# Substitutions in a minibinder against a RelE/ParE family toxin

The starting design is a 71-residue minibinder that lays two helices and a trailing loop against a type II toxin-antitoxin system RelE/ParE family toxin from Bacteroidota.

Target sequence: MSKKIVLSKRAARNLENLLEYLETKWSKRIKDNFIKKLDRTLNIIKDRPESSTKSEIIKGLYRNVITKQTTVYYKFDSEKLYIVTIFDTRQNLSILKKEAEL

Starting binder: MSEERRRREAFAEGLFEFILSLIRRAARSGDSRLAKALIEAALDYYAFLQIFETLYLGGPSDWPTEGEASQ

Predicted starting complex, target first:
């Protein structure tokens, strides 16, 4: 039985910001391709959530690569799949460079 | 917010700033391999901070209400 996907408010905001970043800084085609890969990844995770890579640092945390630049981090129980964050290296590298004043 | 939580947040931010300072030093010295490795470490730590904030610093309000699920 497929689990219900639940996004944290942080993960939902991160996804909105990521989609806007991809469209404005790159293209609608890149955004649409990401959405397709995200959907594929979520369907795989819903079906076999334990098959993804486990975190060595946080117990019960899993990760799955959506694209070369984007990873979803999640937890799950018997009923639900909890999306904790979606992390994109391009977007976060831009933030990191700003904070390092590079 | 408890004093312990504030202390943990300050420590986590201080470590992030320390990593940034190492990146600046490596970049100034022209050590591009070290700078790249430190940037990769900083990105991993930043992902950890986002996860930590969601799992441990947020509360039930960080997640959609059960009203949505029970409807």
């Amino acid at each position: 039985m497929s689990k219900k996907i639940v996004l944290s408010k942080r993960a939902a905001r991160n996804l909105e910001n990521l989609l806007e970043y991809l469209e404005t800084k790159w293209s609608k085609r890149i955004k649409d391709n990401f959405i397709k890969k995200l959907d594929r990844t979520l369907n795989i995770i819903k079906d076999r959530p334990e098959s993804s890579t486990k975190s060595e640092i946080i117990k019960g945390l899993y990760r799955n690569v959506i694209t070369k630049q984007t990873t979803v981090y999640y937890k799950f129980d018997s009923e639900k799949l909890y999306i904790v964050t979606i992390f994109d290296t391009r977007q976060n590298l831009s933030i990191l460079k700003k904070e390092a004043e590079l | 917010m408890s004093e312990e939580r504030r202390r943990r947040e300050a420590f986590a931010e201080g470590l992030f700033e320390f990593i940034l300072s190492l990146i600046r030093r490596a970049a100034r010295s022209g050590d591009s391999r070290l700078a790249k490795a430190l940037i990769e470490a900083a990105l991993d730590y930043y992902a950890f901070l986002q996860i930590f904030e969601t799992l441990y610093l947020g509360g039930p309000s960080d997640w959609p209400t059960e009203g949505e699920a029970s409807q």

The binder's first helix meets the target's C-terminal helix through L20 and R24. Its second helix sets Y46, A47 and Q50 against target F87, and I51 among target I58, L61, Y73, V84 and T85. In the binder's loop, W63 lies across target V6, L7, S8 and Y82. All structures and binding outcomes here are computed predictions, not measurements.

Each trial makes substitutions in the working design, the best binder so far.

## Trial 1: L20A, A42G, E53D

Is L20A with A42G and E53D an upgrade? No, the prediction is more of a sidegrade. The smaller A20 and G42 largely let go of target L96, while D53 keeps the salt bridge to target R10. New packing from the first helix, including F16 against target E99, may compensate. The working design stays.

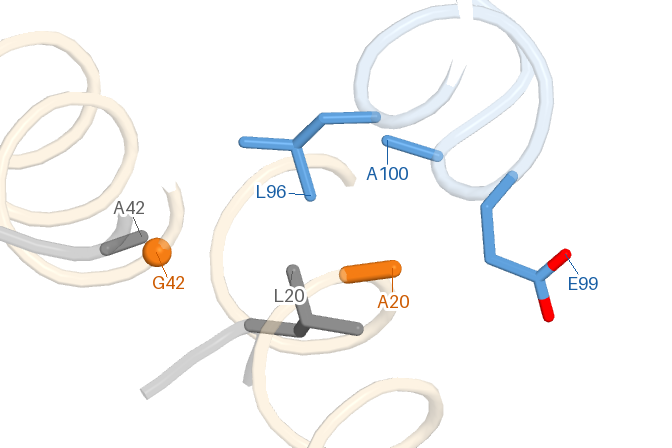
L20A and A42G, with old side chains gray and new ones orange, beside target L96, E99 and A100 in blue. In every panel, a dashed line is a polar contact in that particular model; the discussion ignores those that don't recur across predictions.

## Trial 2: I51W, D62R, W63M

Would I51W, D62R and W63M change how the binder holds the target? Yes, it is predicted to bind far more weakly. The variant cannot be placed reliably. Tryptophan may overfill the hydrophobic site around I51, and methionine may poorly replace the broad ring of W63, but no single substitution can be blamed.

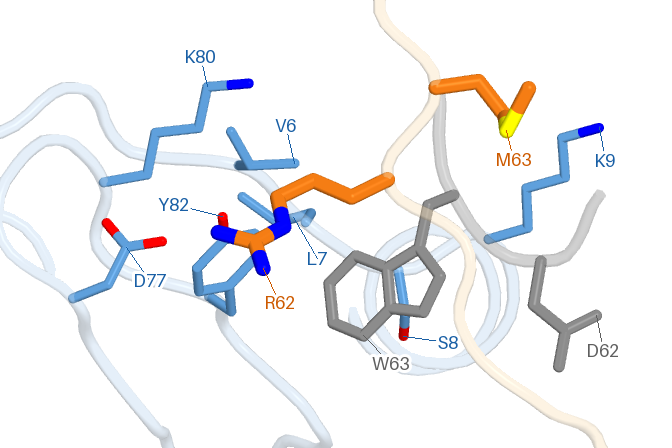
W63M and D62R, laid onto the earlier design's pose, near target V6, L7, S8, K9 and Y82.

## Trial 3: D62I, E66D, A69D

Do D62I, E66D and A69D make this a better binder? No, it is predicted to be no different. Loop position 62 hydrogen-bonds to target K9 through its backbone, which isoleucine also does. D66 loses the salt bridge to target K80, and position 69 still only grazes target K4. None is kept.

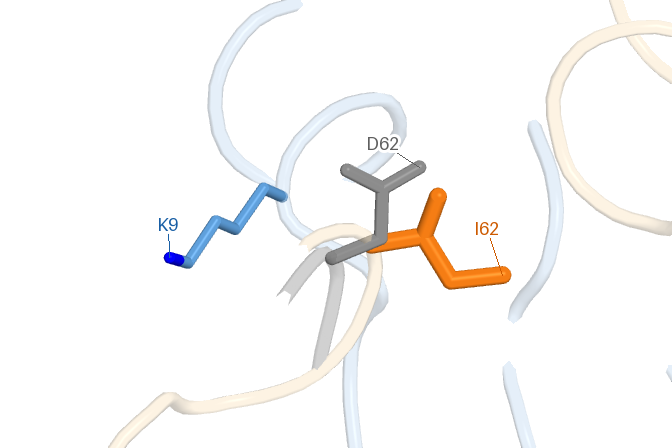
D62I beside target K9.

## Trial 4: E9I, T54D, P64L

Are E9I, T54D and P64L an upgrade? No, a predicted downgrade, with no dependable pose. Beforehand, binder E9 has no steady partner, T54 rests on target V84, and P64 meets target V6. Putting a charged aspartate against nonpolar V84 is one plausible cost.

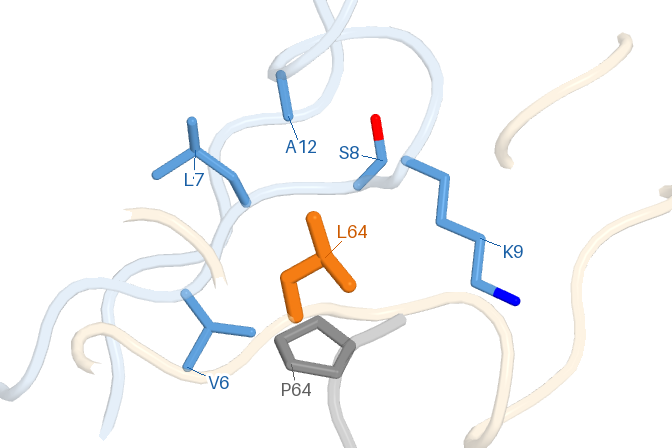
P64L near target V6, L7, S8, K9 and A12.

## Trial 5: K36E

Would K36E leave the binder binding any differently? No, essentially no differently in the prediction. Neither lysine nor glutamate at this second-helix position steadily touches the target, which probably explains why reversing the charge matters so little. K36 stays.

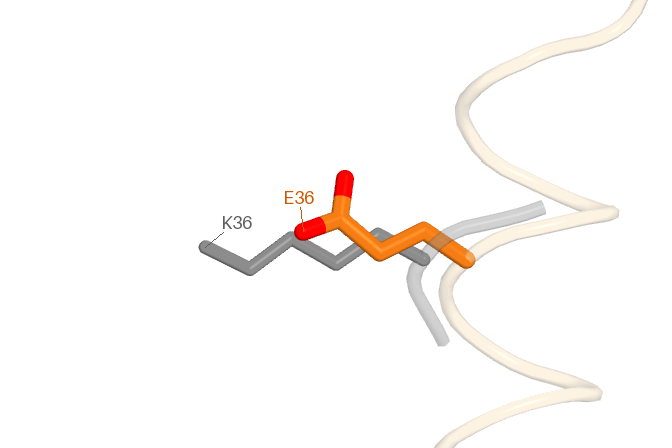
K36E, with no target residue close enough to be drawn.

## Trial 6: R24Y, A42Y, P64F

Do R24Y, A42Y and P64F make a better binder? No, a worse one is predicted, and its placement is uncertain. The substitutions remove an arginine that hydrogen-bonds to the backbone of target E99 and A100, and put rings where compact residues meet target L96 and V6. Crowding is a possible cause.

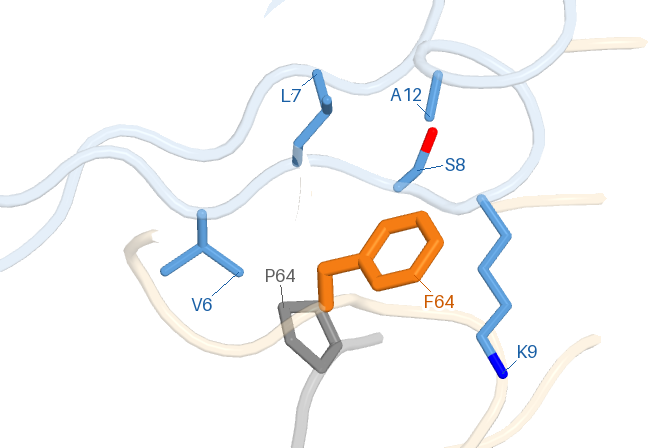
P64F near target V6, L7, S8, K9 and A12.

## Trial 7: T54F, W63V, A69W

Is the combination of T54F, W63V and A69W an upgrade? No, it is computed to be a downgrade. No trustworthy pose emerges, so the old contacts are the only guide. Valine probably cannot span target V6 to Y82 as W63 does, while the new rings add bulk near target V84 and K4.

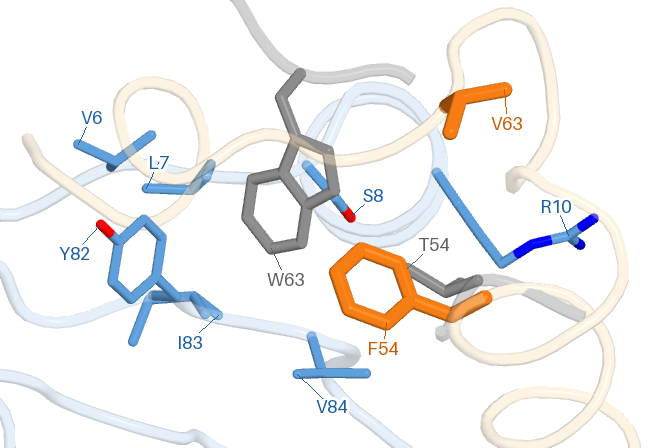
W63V and T54F, laid onto the earlier design's pose, near target V6, R10, Y82 and V84.

## Trial 8: I23F, E53L, E66D

Would the binder bind differently with I23F, E53L and E66D? Yes, far more strongly, by prediction. Where I23 only brushes target L96 and L102, F23 packs against both, along with L93 and K97. L53 gives up the salt bridge to target R10 but still lies against it, plausibly suiting the arginine's hydrocarbon stem. D66 keeps the salt bridge to target K80.

Binder F16, I19 and A27 also gain packing, while L20 and A42 leave target L96. This trial alone cannot divide the credit, and all three substitutions enter the working design.

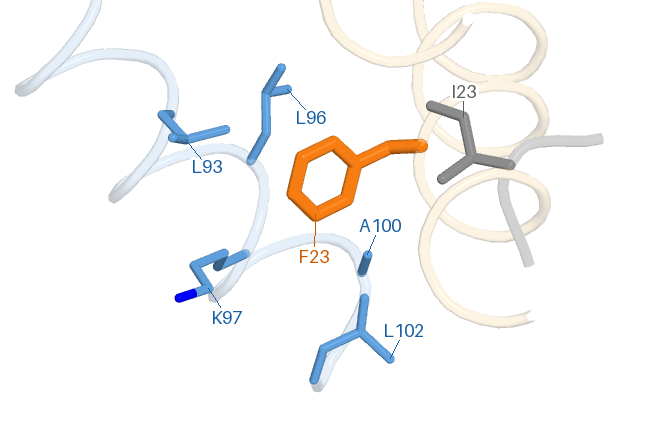
I23F among target L93, L96, K97, A100 and L102.

## Trial 9: F16R, G30S, F48E

Do F16R, G30S and F48E improve the binder? No, they are predicted to make it far worse. R16 nearly loses touch with target E99, and loop position 30 remains out of contact. E48 trades packing against target I58 for contacts with target S55 and I57 and a salt bridge to target R63. Meanwhile, binder Q50 loses target T85 and F87, and binder T54 loses target V84. The new polar bonds apparently cannot make up for the disturbed center.

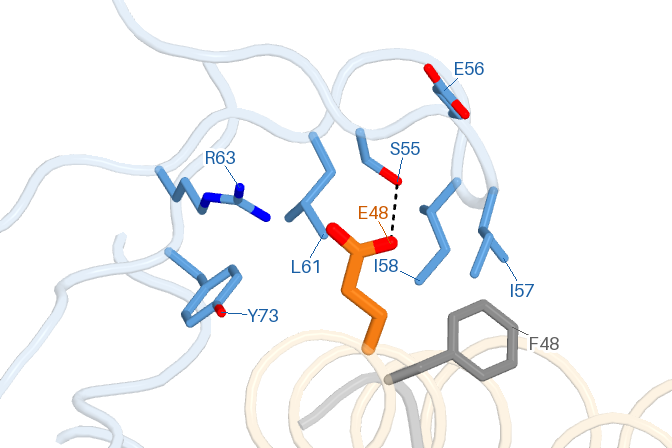
F48E near target S55, I57, I58 and R63.

## Trial 10: P64L

Is P64L alone an upgrade? No, it is modelled as a sidegrade. The loop exchanges packing against target V6 for packing against target K9 and a backbone hydrogen bond with target L7. This suggests that the loss in trial 4 involves its other substitutions, although the working design has since changed. Proline stays.

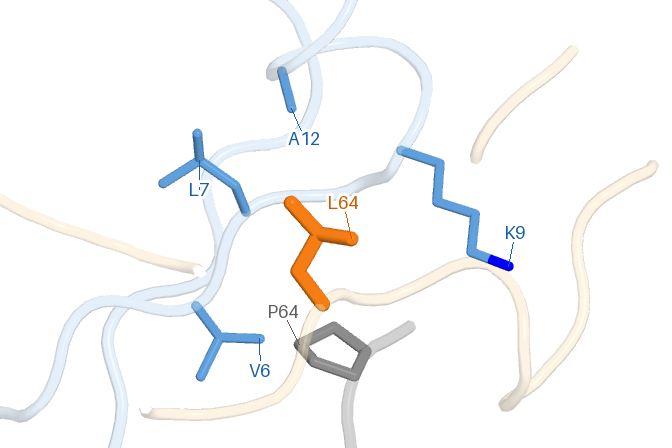
P64L beside target V6, L7, K9 and A12.

## Trial 11: I39W, A47R, S61I

Would I39W, A47R and S61I alter binding? Yes, it is expected to be far weaker, and the pose is unresolved. A47 sits against target Y73 and F87, where a long, charged arginine may fit poorly. The other substitutions could contribute too, since I39 skims target L93 and S61 makes a backbone hydrogen bond to target K9.

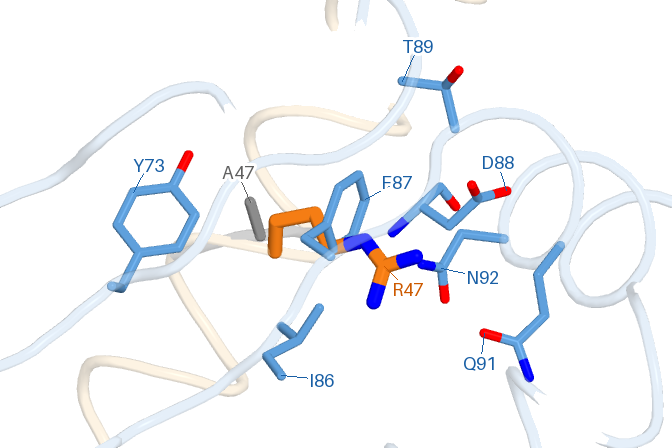
A47R, laid onto the earlier design's pose, near target Y73, F87, T89 and N92.

## Trial 12: L20F, F23Q, I39V

Do L20F, F23Q and I39V make this a better binder? No, a worse one, as modelled. F20 keeps target E99 and A100, and V39 settles against target L93. Q23 holds target L96 and K97 but loses L93 and L102, and binder R24 and A27 lose packing too. A polar amide may suit this leucine-rich surface poorly, though it is not tested alone.

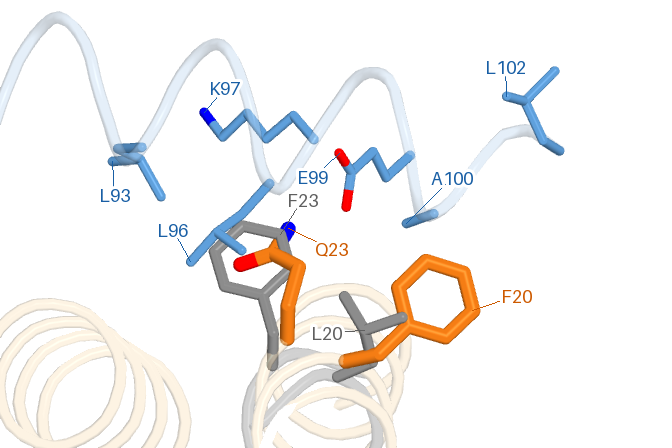
F23Q and L20F near target L93, L96, K97, E99, A100 and L102.

## Trial 13: F23I

Is F23I an upgrade? Yes, a predicted upgrade. The restored isoleucine packs against target L96 and K97, giving up L93 and L102, while binder I39 picks up L93. The smaller hydrophobic side chain may let the helices seat more comfortably.

The working design takes I23, leaving only E53L and E66D changed from the start. That pair therefore delivers the predicted gain of trial 8 without the phenylalanine, despite the ring's wider contacts.

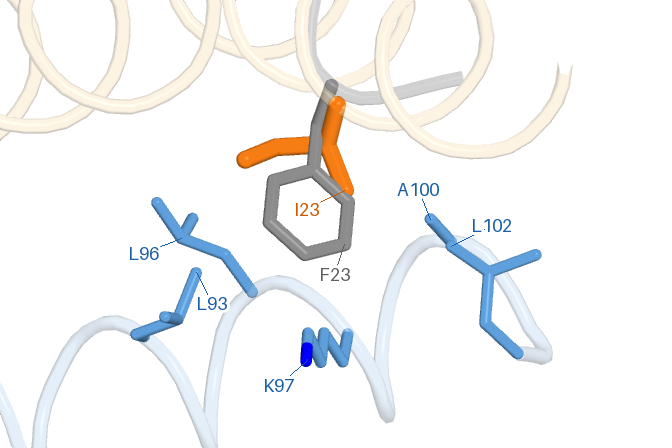
F23I among target L93, L96, K97, A100 and L102.

## Trial 14: L20H, I51M, Y56V

Would L20H, I51M and Y56V leave the binder binding any differently? Yes, far more weakly in the prediction, with no clear bound arrangement. Flexible methionine may fill the site between target I58 and V84 less well than branched isoleucine. Changing L20, against target E99 and A100, or Y56, at the edge of target I58, may also matter.

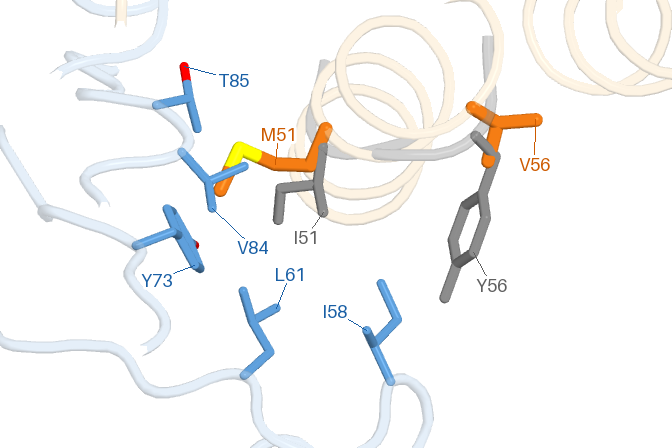
I51M and Y56V, laid onto the earlier design's pose, near target I58, L61, Y73, V84 and T85.

## Trial 15: A47I

Does A47I make a better binder? No, it is computed to be about the same. Isoleucine meets target Y73 and F87 as alanine does, so there seems to be room for modest nonpolar growth. Nearby changes may cancel: binder I51 gains target I57, while binder F48 loses target I58. Alanine stays.

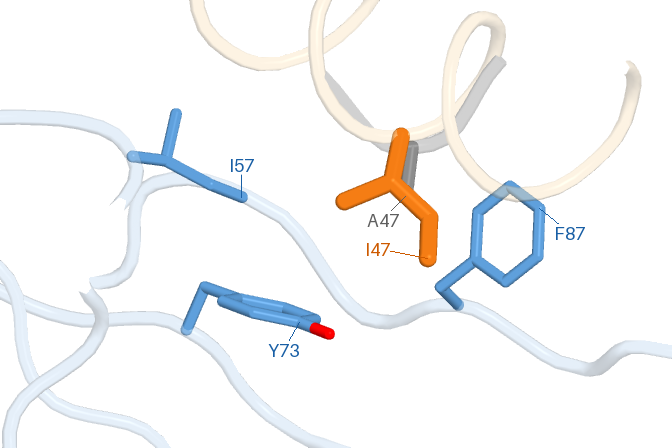
A47I beside target I57, Y73 and F87.

## Trial 16: R24L

Is R24L an upgrade? No, more of a sidegrade, by prediction. Leucine keeps the contact with target A100 and adds target L102, but binder L20 loses A100. Packing seems merely redistributed along the first helix, and the substitution is not kept.

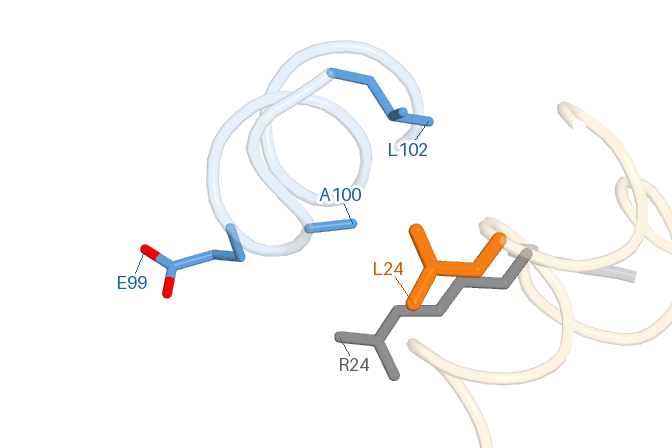
R24L beside target E99, A100 and L102.

## Trial 17: I51F

Would I51F change how tightly the binder holds? Yes, it is predicted to bind more weakly. The ring keeps target I58, L61 and Y73 but loses V84, and neighboring binder Q50 now touches target T85 without its hydrogen bond. Both side chains are hydrophobic, so this lone substitution suggests that shape matters here.

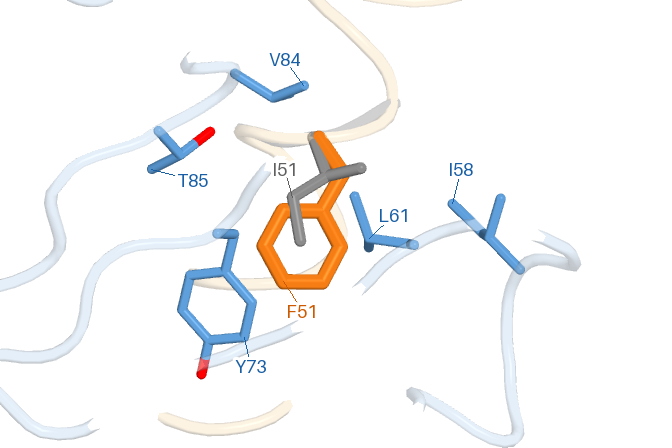
I51F among target I58, L61, Y73, V84 and T85.

## Trial 18: I23M, A47F, F48I

Do I23M, A47F and F48I make this a better binder? No, the prediction is a far worse one. M23 and F47 retain their positions' partners, but I48 no longer reaches target I58. Binder L43 loses target F87 and T89, and binder I39 loses target L93. A ring at position 47 may wedge the second helix away, though its effect is not isolated.

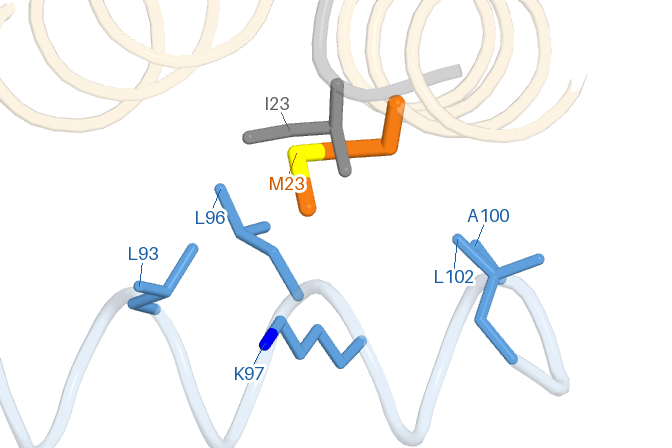
I23M among target L93, L96, K97, A100 and L102.

## Trial 19: R24E

Is R24E an upgrade? No, a predicted sidegrade. Glutamate only grazes target A100, where arginine packs against it. Together with R24L, this suggests that the position's charge matters little. The working design keeps R24.

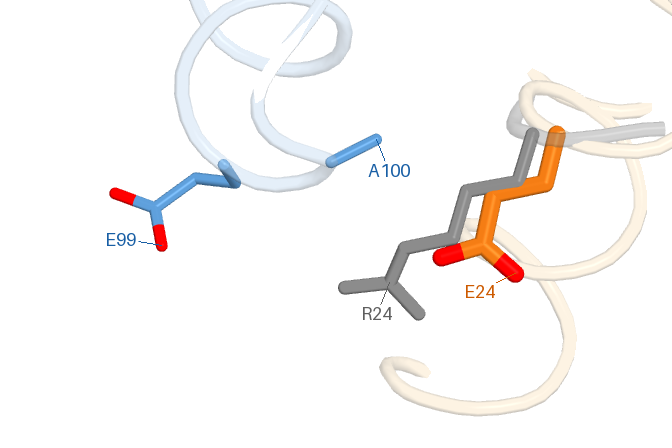
R24E beside target E99 and A100.

## The resulting design

The best design overall is the one from trial 13, carrying E53L and E66D. It has a confidently modelled interface and is predicted to bind far better than the start.

Final binder: MSEERRRREAFAEGLFEFILSLIRRAARSGDSRLAKALIEAALDYYAFLQIFLTLYLGGPSDWPTDGEASQ

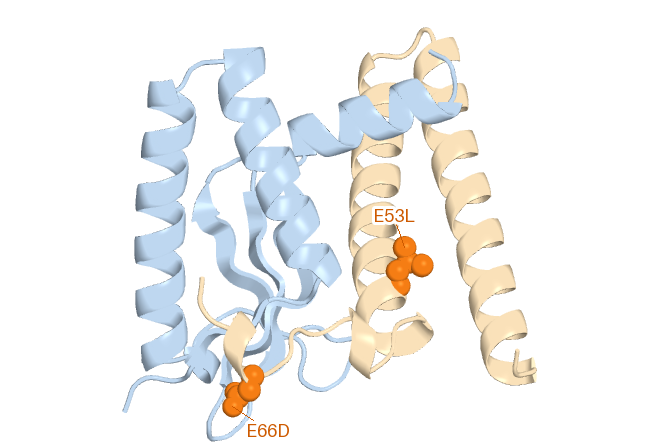
The whole final complex, with the target pale blue, the binder pale orange and side chains that differ from the start as orange spheres.

## What this target wants from a binder

The predictions favor a largely hydrophobic second helix. Binder L43, Y46 and A47 gather around target F87, while F48, I51 and L55 cover the patch formed by target I58, L61, Y73 and V84. Position 51 prefers isoleucine to phenylalanine, and position 47 accepts alanine or isoleucine. Polar residues complete this face: binder Q50 hydrogen-bonds to target N14, T85 and N92, and binder T54 to target R10.

On either side, the favored design sets isoleucine at position 23 against target L96 and K97, and the broad ring of W63 across the target's strands, beside backbone hydrogen bonds to target K9. Leucine at binder position 53 and aspartate at 66 are favored as a pair. Leucine is the likelier contributor, since E66D also appears in a neutral combination, but neither is tested alone. Binder positions 24, 36 and 64 tolerate the single substitutions tried.

The predictions argue against phenylalanine at 23 or 51. Less certainly, because the evidence comes from combinations, they discourage charges at 47, 48 or 54, a ring at 47, and shrinking W63. They appear to reward a side chain's fit more than its size or reach.